# Tuning a minibinder against an archaeal DUF433 protein

The target was a DUF433 domain-containing protein from Archaea, possibly a single domain of a longer chain.

Target sequence: MSQVTRRIVRELHDEPHLEGRRITVQFIKEQVEERGLDPRTVADRHDLDVADVYRALTYYHDHPEEMRTIERQQQSAIEKHDHLTTDPDDVRD

The starting design was a three-helix minibinder of 65 residues: QMSVRLMNLLVMRDAKRNPKLKGMGEKILDLVDEYYVVQNAGKDPSAIYQKLEPLTDEFLKAAKQ

Computed backbone of the complex, before any changes:
């Protein structure tokens, strides 16, 4: 049996991820839907079955409130970074 | 100091805003993928992080010009 279907779990960290991998649902969604990479390319690169990629995408779209919370945390990190790098002292560097 | 996740997010955002940097951005995003491949294999990805940090810094500075 060369294909092992991986579940979406929160075992290695709090963010939903593929069972046995640190690769998160949101990372896969970003590769496919934001970067525009083919799901087969993502699967091959990360040694996943393409079914695992589609499961992550399905989970993302099935759990919009959970994913929005994660995205708000990420947006806060981006905004914190932007404020620190727009400090007048940082501009000189 | 900057997490690889934050590097990924910022590079994706700024490559879309600055098409001239798309090639550089894709190089960094490919290294981010390699970082996670190594980490997922149970290996230490620190050498990849050390490559990522200066490239990401250079990219982000170029994106602000």
């Amino acid at each position: 049996m060369s294909q092992v279907t991986r579940r979406i779990v929160r075992e290695l960290h709090d963010e939903p991820h593929l069972e046995g991998r640190r690769i998160t649902v949101q990372f896969i969604k970003e590769q496919v839907e934001e970067r525009g990479l083919d799901p087969r390319t993502v699967a091959d690169r990360h040694d996943l079955d393409v079914a695992d990629v589609y499961r992550a995408l399905t989970y993302y779209h099935d759990h919009p409130e959970e994913m929005r919370t994660i995205e708000r945390q990420q947006q806060s990190a981006i905004e914190k970074h932007d404020h620190l790098t727009t400090d007048p002292d940082d501009v000189r560097d | 100091q900057m997490s690889v996740r934050l590097m990924n997010l910022l590079v994706m955002r700024d490559a879309k805003r600055n098409p001239k940097l798309k090639g550089m951005g894709e190089k960094i995003l490919d290294l981010v993928d390699e970082y996670y491949v190594v980490q997922n294999a149970g290996k230490d990805p620190s050498a990849i992080y050390q490559k990522l940090e200066p490239l990401t810094d250079e990219f982000l500075k170029a994106a602000k010009q």

The site was mostly helical. Binder helix 1 lay against target E30 and E34 and the stretch from Q74 to D82, while helix 2 faced target R21, R22, F27, R35, R45 and H46. None of these binders was made or tested, so all structures and binding effects are predictions. Each round altered the baseline, meaning the best design up to that point.

## Round 1: L9E/L10F

The L9E/L10F variant's predicted affinity fell sharply. In helix 1, L9 had rested against target Q74 and I78, and L10 against target I78 and H81. The variant could not be placed reliably on the target. Burying a charge or crowding this surface with a ring could each be costly, but the two changes were not tested separately.

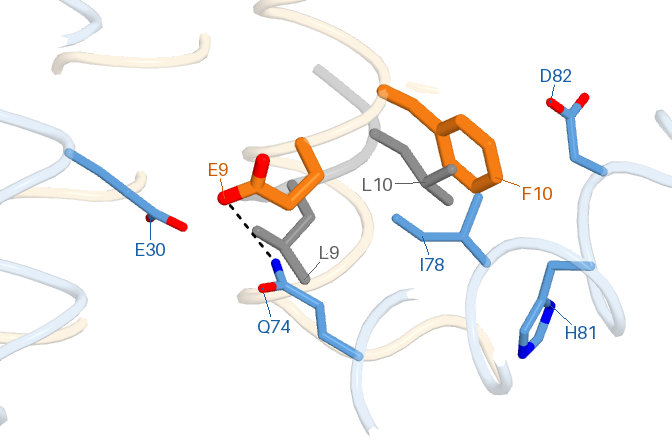
L9E/L10F near target Q74, I78 and H81, with old side chains in gray, new ones in orange and target residues in blue. Dashes in these pictures mark polar contacts in a single prediction; the text goes by what most predictions agree on, which may be fewer bonds.

## Round 2: M12R

Against the target, M12R was predicted to perform worse than the baseline. M12, in helix 1, had lain against target E30 and E34, and arginine formed salt bridges with both. Despite some new contacts elsewhere, binder K16 lost its bridge to target E34, and binder D30 and D33 lost theirs to target R45 and R35, respectively. The new charge pairs may have come at the expense of existing ones.

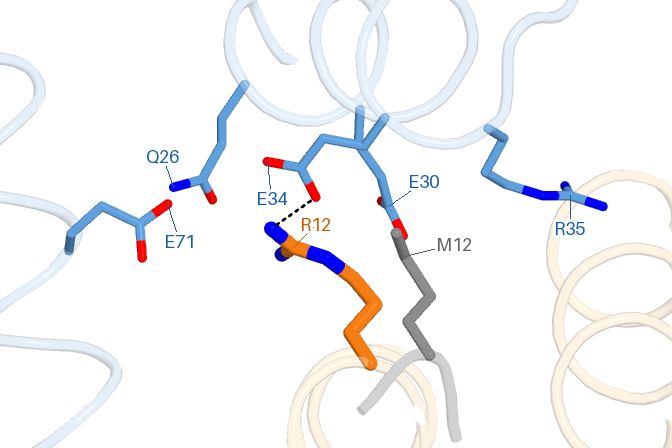
M12R beside target E30, E34 and R35.

## Round 3: L6R

In the model, L6R lowered affinity. Arginine kept this helix 1 position against target I78 and H81, adding hydrogen bonds to H81 and the I78 backbone. However, the binder shifted: its M2 and L10 left target H81, and its R13 lost a salt bridge to target D82. Leucine probably seated the helix better.

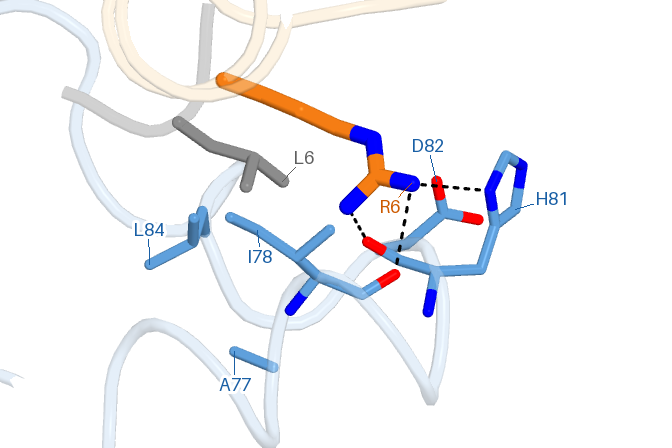
L6R beside target I78, H81 and D82.

## Round 4: D33Y

D33Y was predicted to weaken binding. D33, in helix 2, had formed salt bridges with target R35 and R45. Tyrosine traded these for packing against target F27, Q31, R45 and H46, which apparently did not make up for the lost charge or the added bulk.

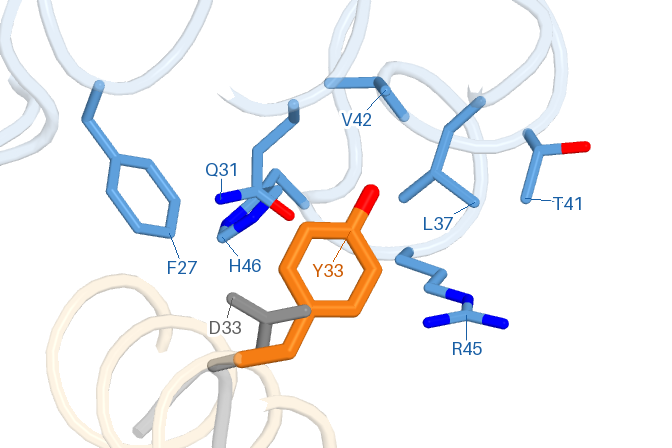
D33Y among target F27, Q31, R45 and H46.

## Round 5: R5Y

The binder bearing R5Y was modelled to engage the target about as tightly as the baseline. R5, in helix 1, had a hydrogen bond to target Q26 and a salt bridge to target E30, whereas tyrosine only grazed target Q74. Those polar links seemed to contribute little on balance. The baseline kept R5.

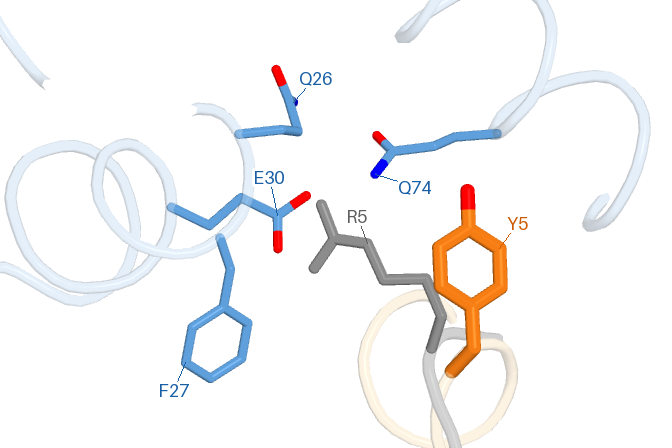
R5Y near target Q26, E30 and Q74.

## Round 6: D33S

D33S was expected to raise affinity for the target. Serine gave up the salt bridges to target R35 and R45 and merely brushed those residues, along with target F27, Q31 and H46. The contacts alone did not explain the gain, though a small, neutral side chain may have fitted this enclosed spot more easily than aspartate or tyrosine. D33S entered the baseline.

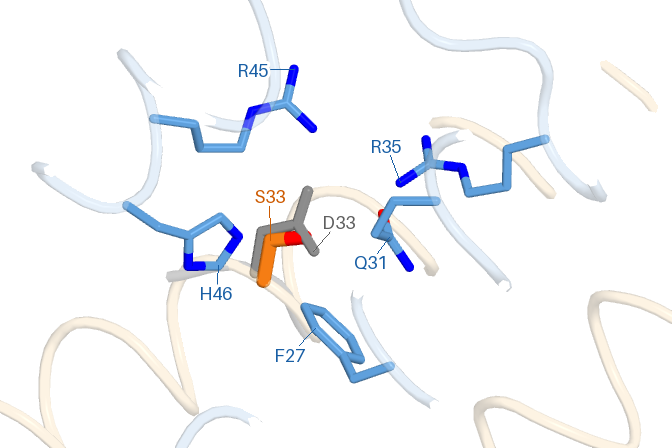
D33S among target F27, Q31, R35, R45 and H46.

## Round 7: E26L

The E26L variant's computed affinity dropped steeply. E26, in helix 2, had formed a salt bridge with target R35, which leucine hardly reached. Binder M12 also lost contact with target E30. Unlike the charge at binder position 33, this one appeared to matter.

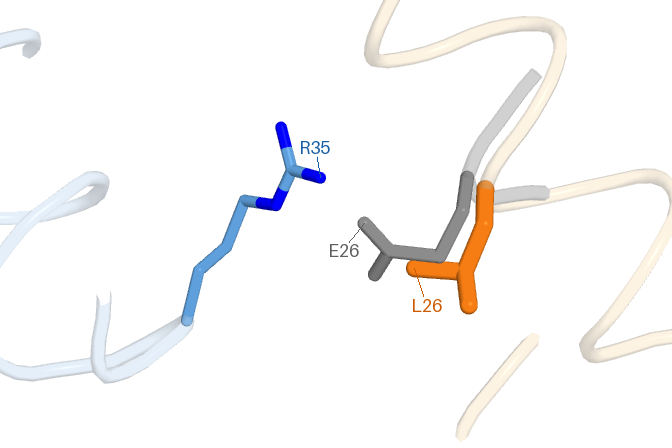
E26L beside target R35.

## Round 8: S33L

S33L was predicted to perform worse than the baseline. Where serine had made only light contact, leucine pressed against target F27, R45 and H46. New hydrogen bonds appeared nearby, but binder D30 lost its salt bridge to target R45. As with tyrosine, filling this space seemed to cost more than it returned.

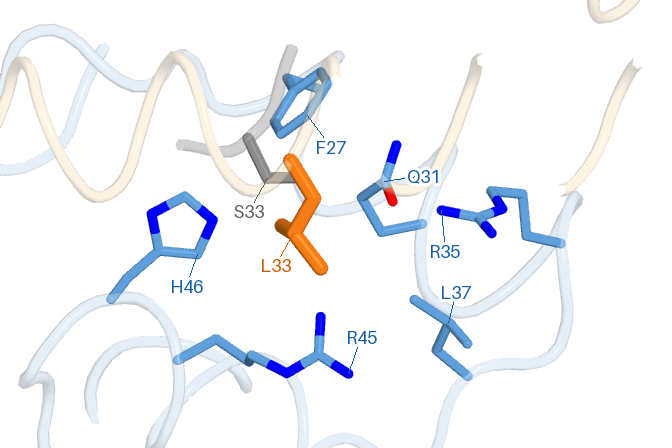
S33L among target F27, R35, R45 and H46.

## Round 9: D30S

In the model, D30S lowered affinity greatly. Binder D30, in helix 2, had paired with both target R35 and R45, while serine made no lasting contact. The substitution that helped one turn along the helix probably removed an electrostatic anchor here.

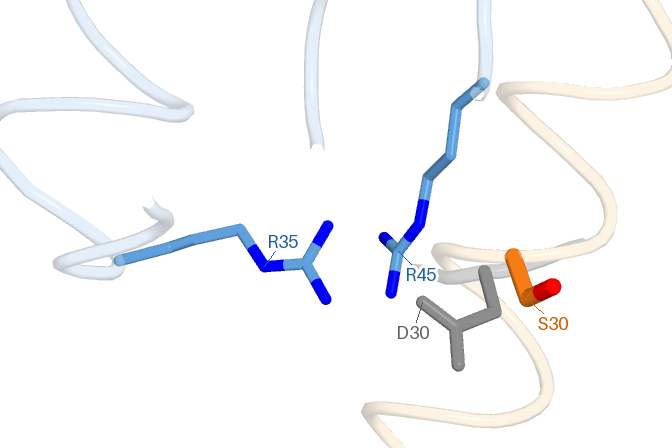
D30S near target R35 and R45.

## Round 10: N8F

N8F was predicted to improve binding. N8, in helix 1, had hydrogen-bonded to target E30, and phenylalanine instead lay against target F27 and E30. Binder R5 moved from target E15, its partner in this baseline, to target E30 and Q74, while binder M12 moved from target E30 to R35. Covering the target's aromatic ring plausibly outweighed the lost hydrogen bond. N8F was carried forward.

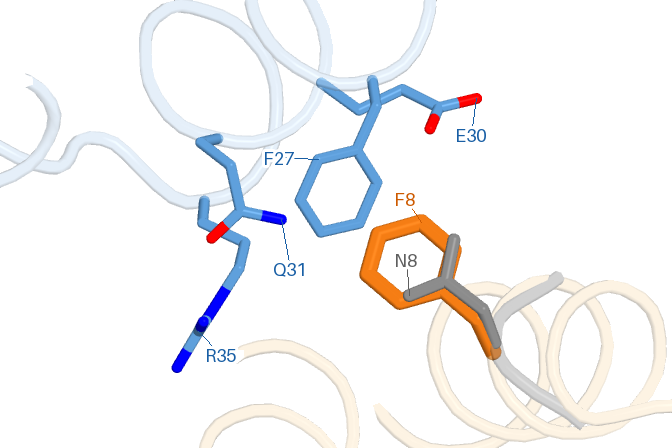
N8F beside target F27 and E30.

## Round 11: F8S/M12R

The binder bearing F8S/M12R was modelled to engage the target far less tightly than the baseline. Serine lost the ring's contacts with target F27 and E30. Arginine replaced methionine's packing on target E34 and R35 with salt bridges to target E30 and E34, and binder R5 let go of target E30 and Q74. Rounds 2 and 10 suggested that both changes contributed, in unknown proportions.

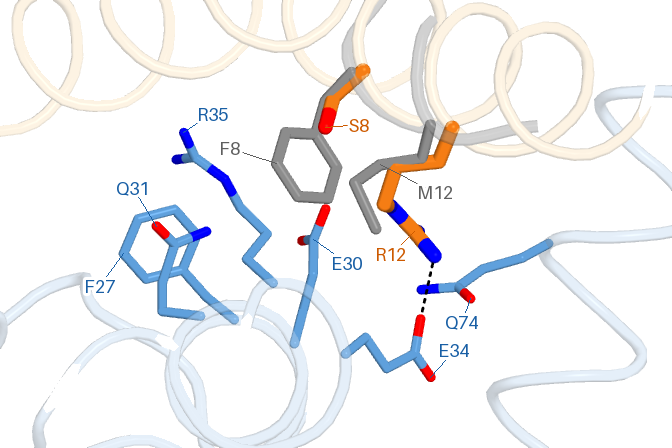
F8S/M12R near target F27, E30, E34 and R35.

## Round 12: L29M/K64R

L29M/K64R was expected to raise affinity for the target. In helix 2, methionine lay against target R35, as leucine had. In helix 3, K64 had no stable contact in this baseline, whereas arginine hydrogen-bonded to the backbone of target T85. Binder F8 also reached target R35, and binder M12 returned from that residue to target E30. Either change could have produced the gain, and both joined the baseline.

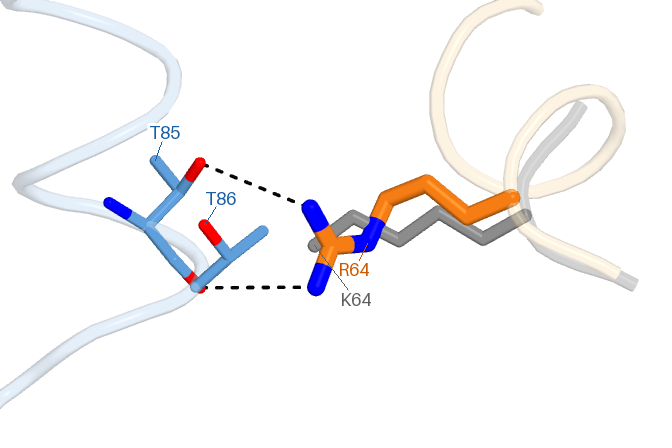
K64R near target T85 and T86.

## Round 13: D30P/V37L

The D30P/V37L variant's predicted affinity decreased drastically. Binder D30 had bridged to target R35 and R45, and V37, also in helix 2, had touched target H46. No dependable bound arrangement emerged for the variant. Proline removed a charge that round 9 suggested was important, and it also tends to disrupt helices. The effect of V37L could not be separated.

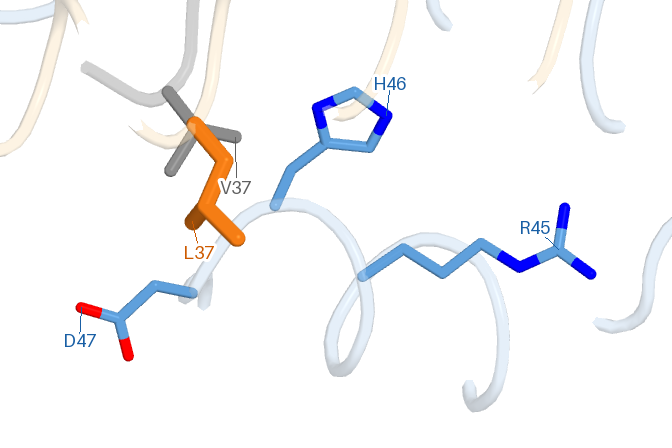
V37L near target R45 and H46.

## Round 14: R13Y

R13Y was predicted to perform much worse than the baseline. R13, in helix 1, had formed a salt bridge with target D82. Tyrosine instead hydrogen-bonded to target Q74 and leaned on target I78, apparently a poor substitute for that charge pair.

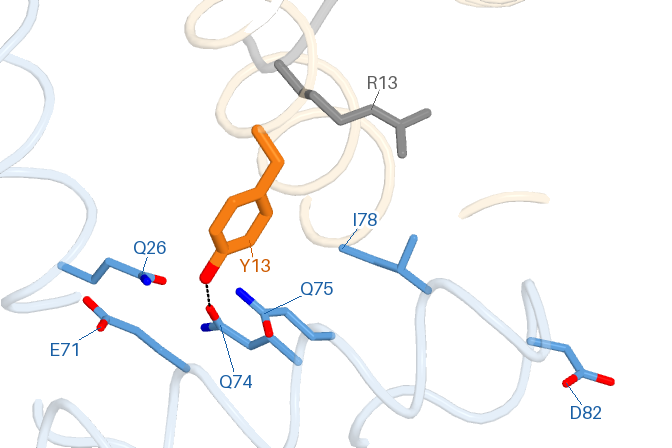
R13Y near target Q74, I78 and D82.

## Round 15: S33K

In the model, S33K lowered affinity severely. Serine had sat lightly among target F27, Q31, R35, R45 and H46, but the lysine variant had no convincing placement. A long, positive side chain would probably be both crowded here and repelled by the target's arginines.

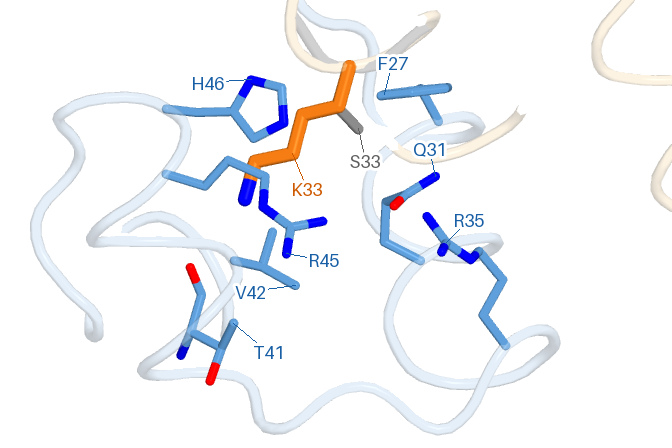
S33K near target F27, R35, R45 and H46, with the variant laid onto the earlier design's pose.

## Round 16: L10V/E26M

L10V/E26M was predicted to weaken binding greatly. The shorter valine kept contact with target I78 but no longer reached H81. Methionine only skimmed target R35, where glutamate had formed a salt bridge. Losing that bridge may have been enough, as in round 7, so the cost of L10V remained uncertain.

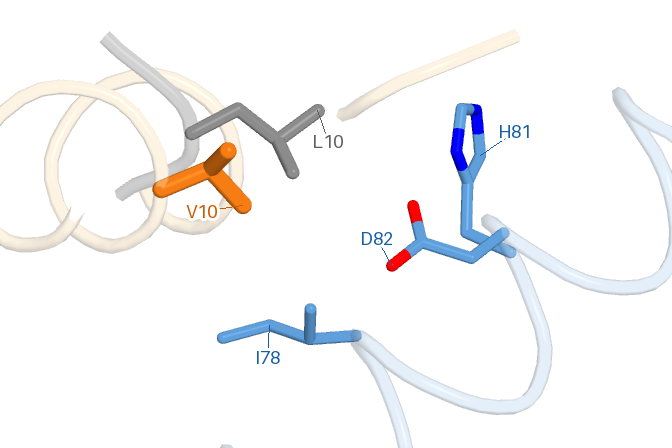
L10V near target I78 and H81.

## The final design

The best design came from round 12 and carried N8F/L29M/D33S/K64R. It was predicted to bind far better than the starting design, with a confidently modelled interface.

Final sequence: QMSVRLMFLLVMRDAKRNPKLKGMGEKIMDLVSEYYVVQNAGKDPSAIYQKLEPLTDEFLKAARQ

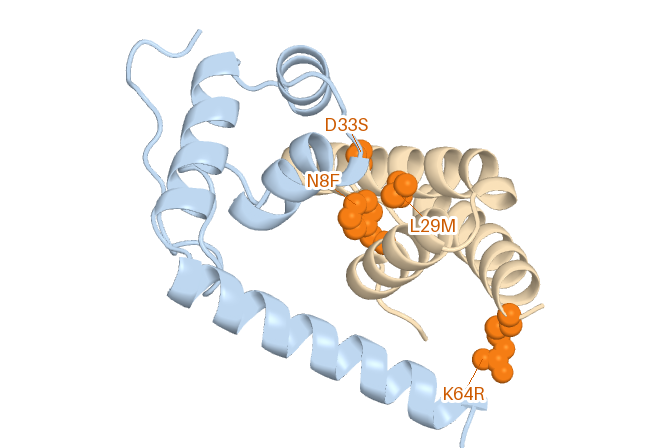
The final complex, with the target in pale blue, the binder in pale orange and side chains that differ from the start as orange spheres.

## What this target wants from a binder

On binder helix 2, the predictions favored acidic residues at 26 and 30, facing target R35 and, from position 30, R45. Position 33 did best with a small, neutral serine. Binder Y36, V37, Q39 and N40 extended the interface over target F27, H46, R21 and R22, but were not probed individually.

On binder helix 1, the predictions favored phenylalanine at 8 against target F27, methionine at 12 over target E30 and E34, and arginine at 13 opposite target D82. Leucines at 6, 9 and 10 covered the surface around target I78, although 9 and 10 were changed only in combinations. Position 5 tolerated tyrosine. Elsewhere, binder M29 and R64 were favored as a pair.

The predictions argued against bulk or positive charge at binder position 33, arginine at 6 or 12, and removing the charges at 13, 26 or 30. Extra contacts did not reliably help, especially when existing salt bridges were lost along the way.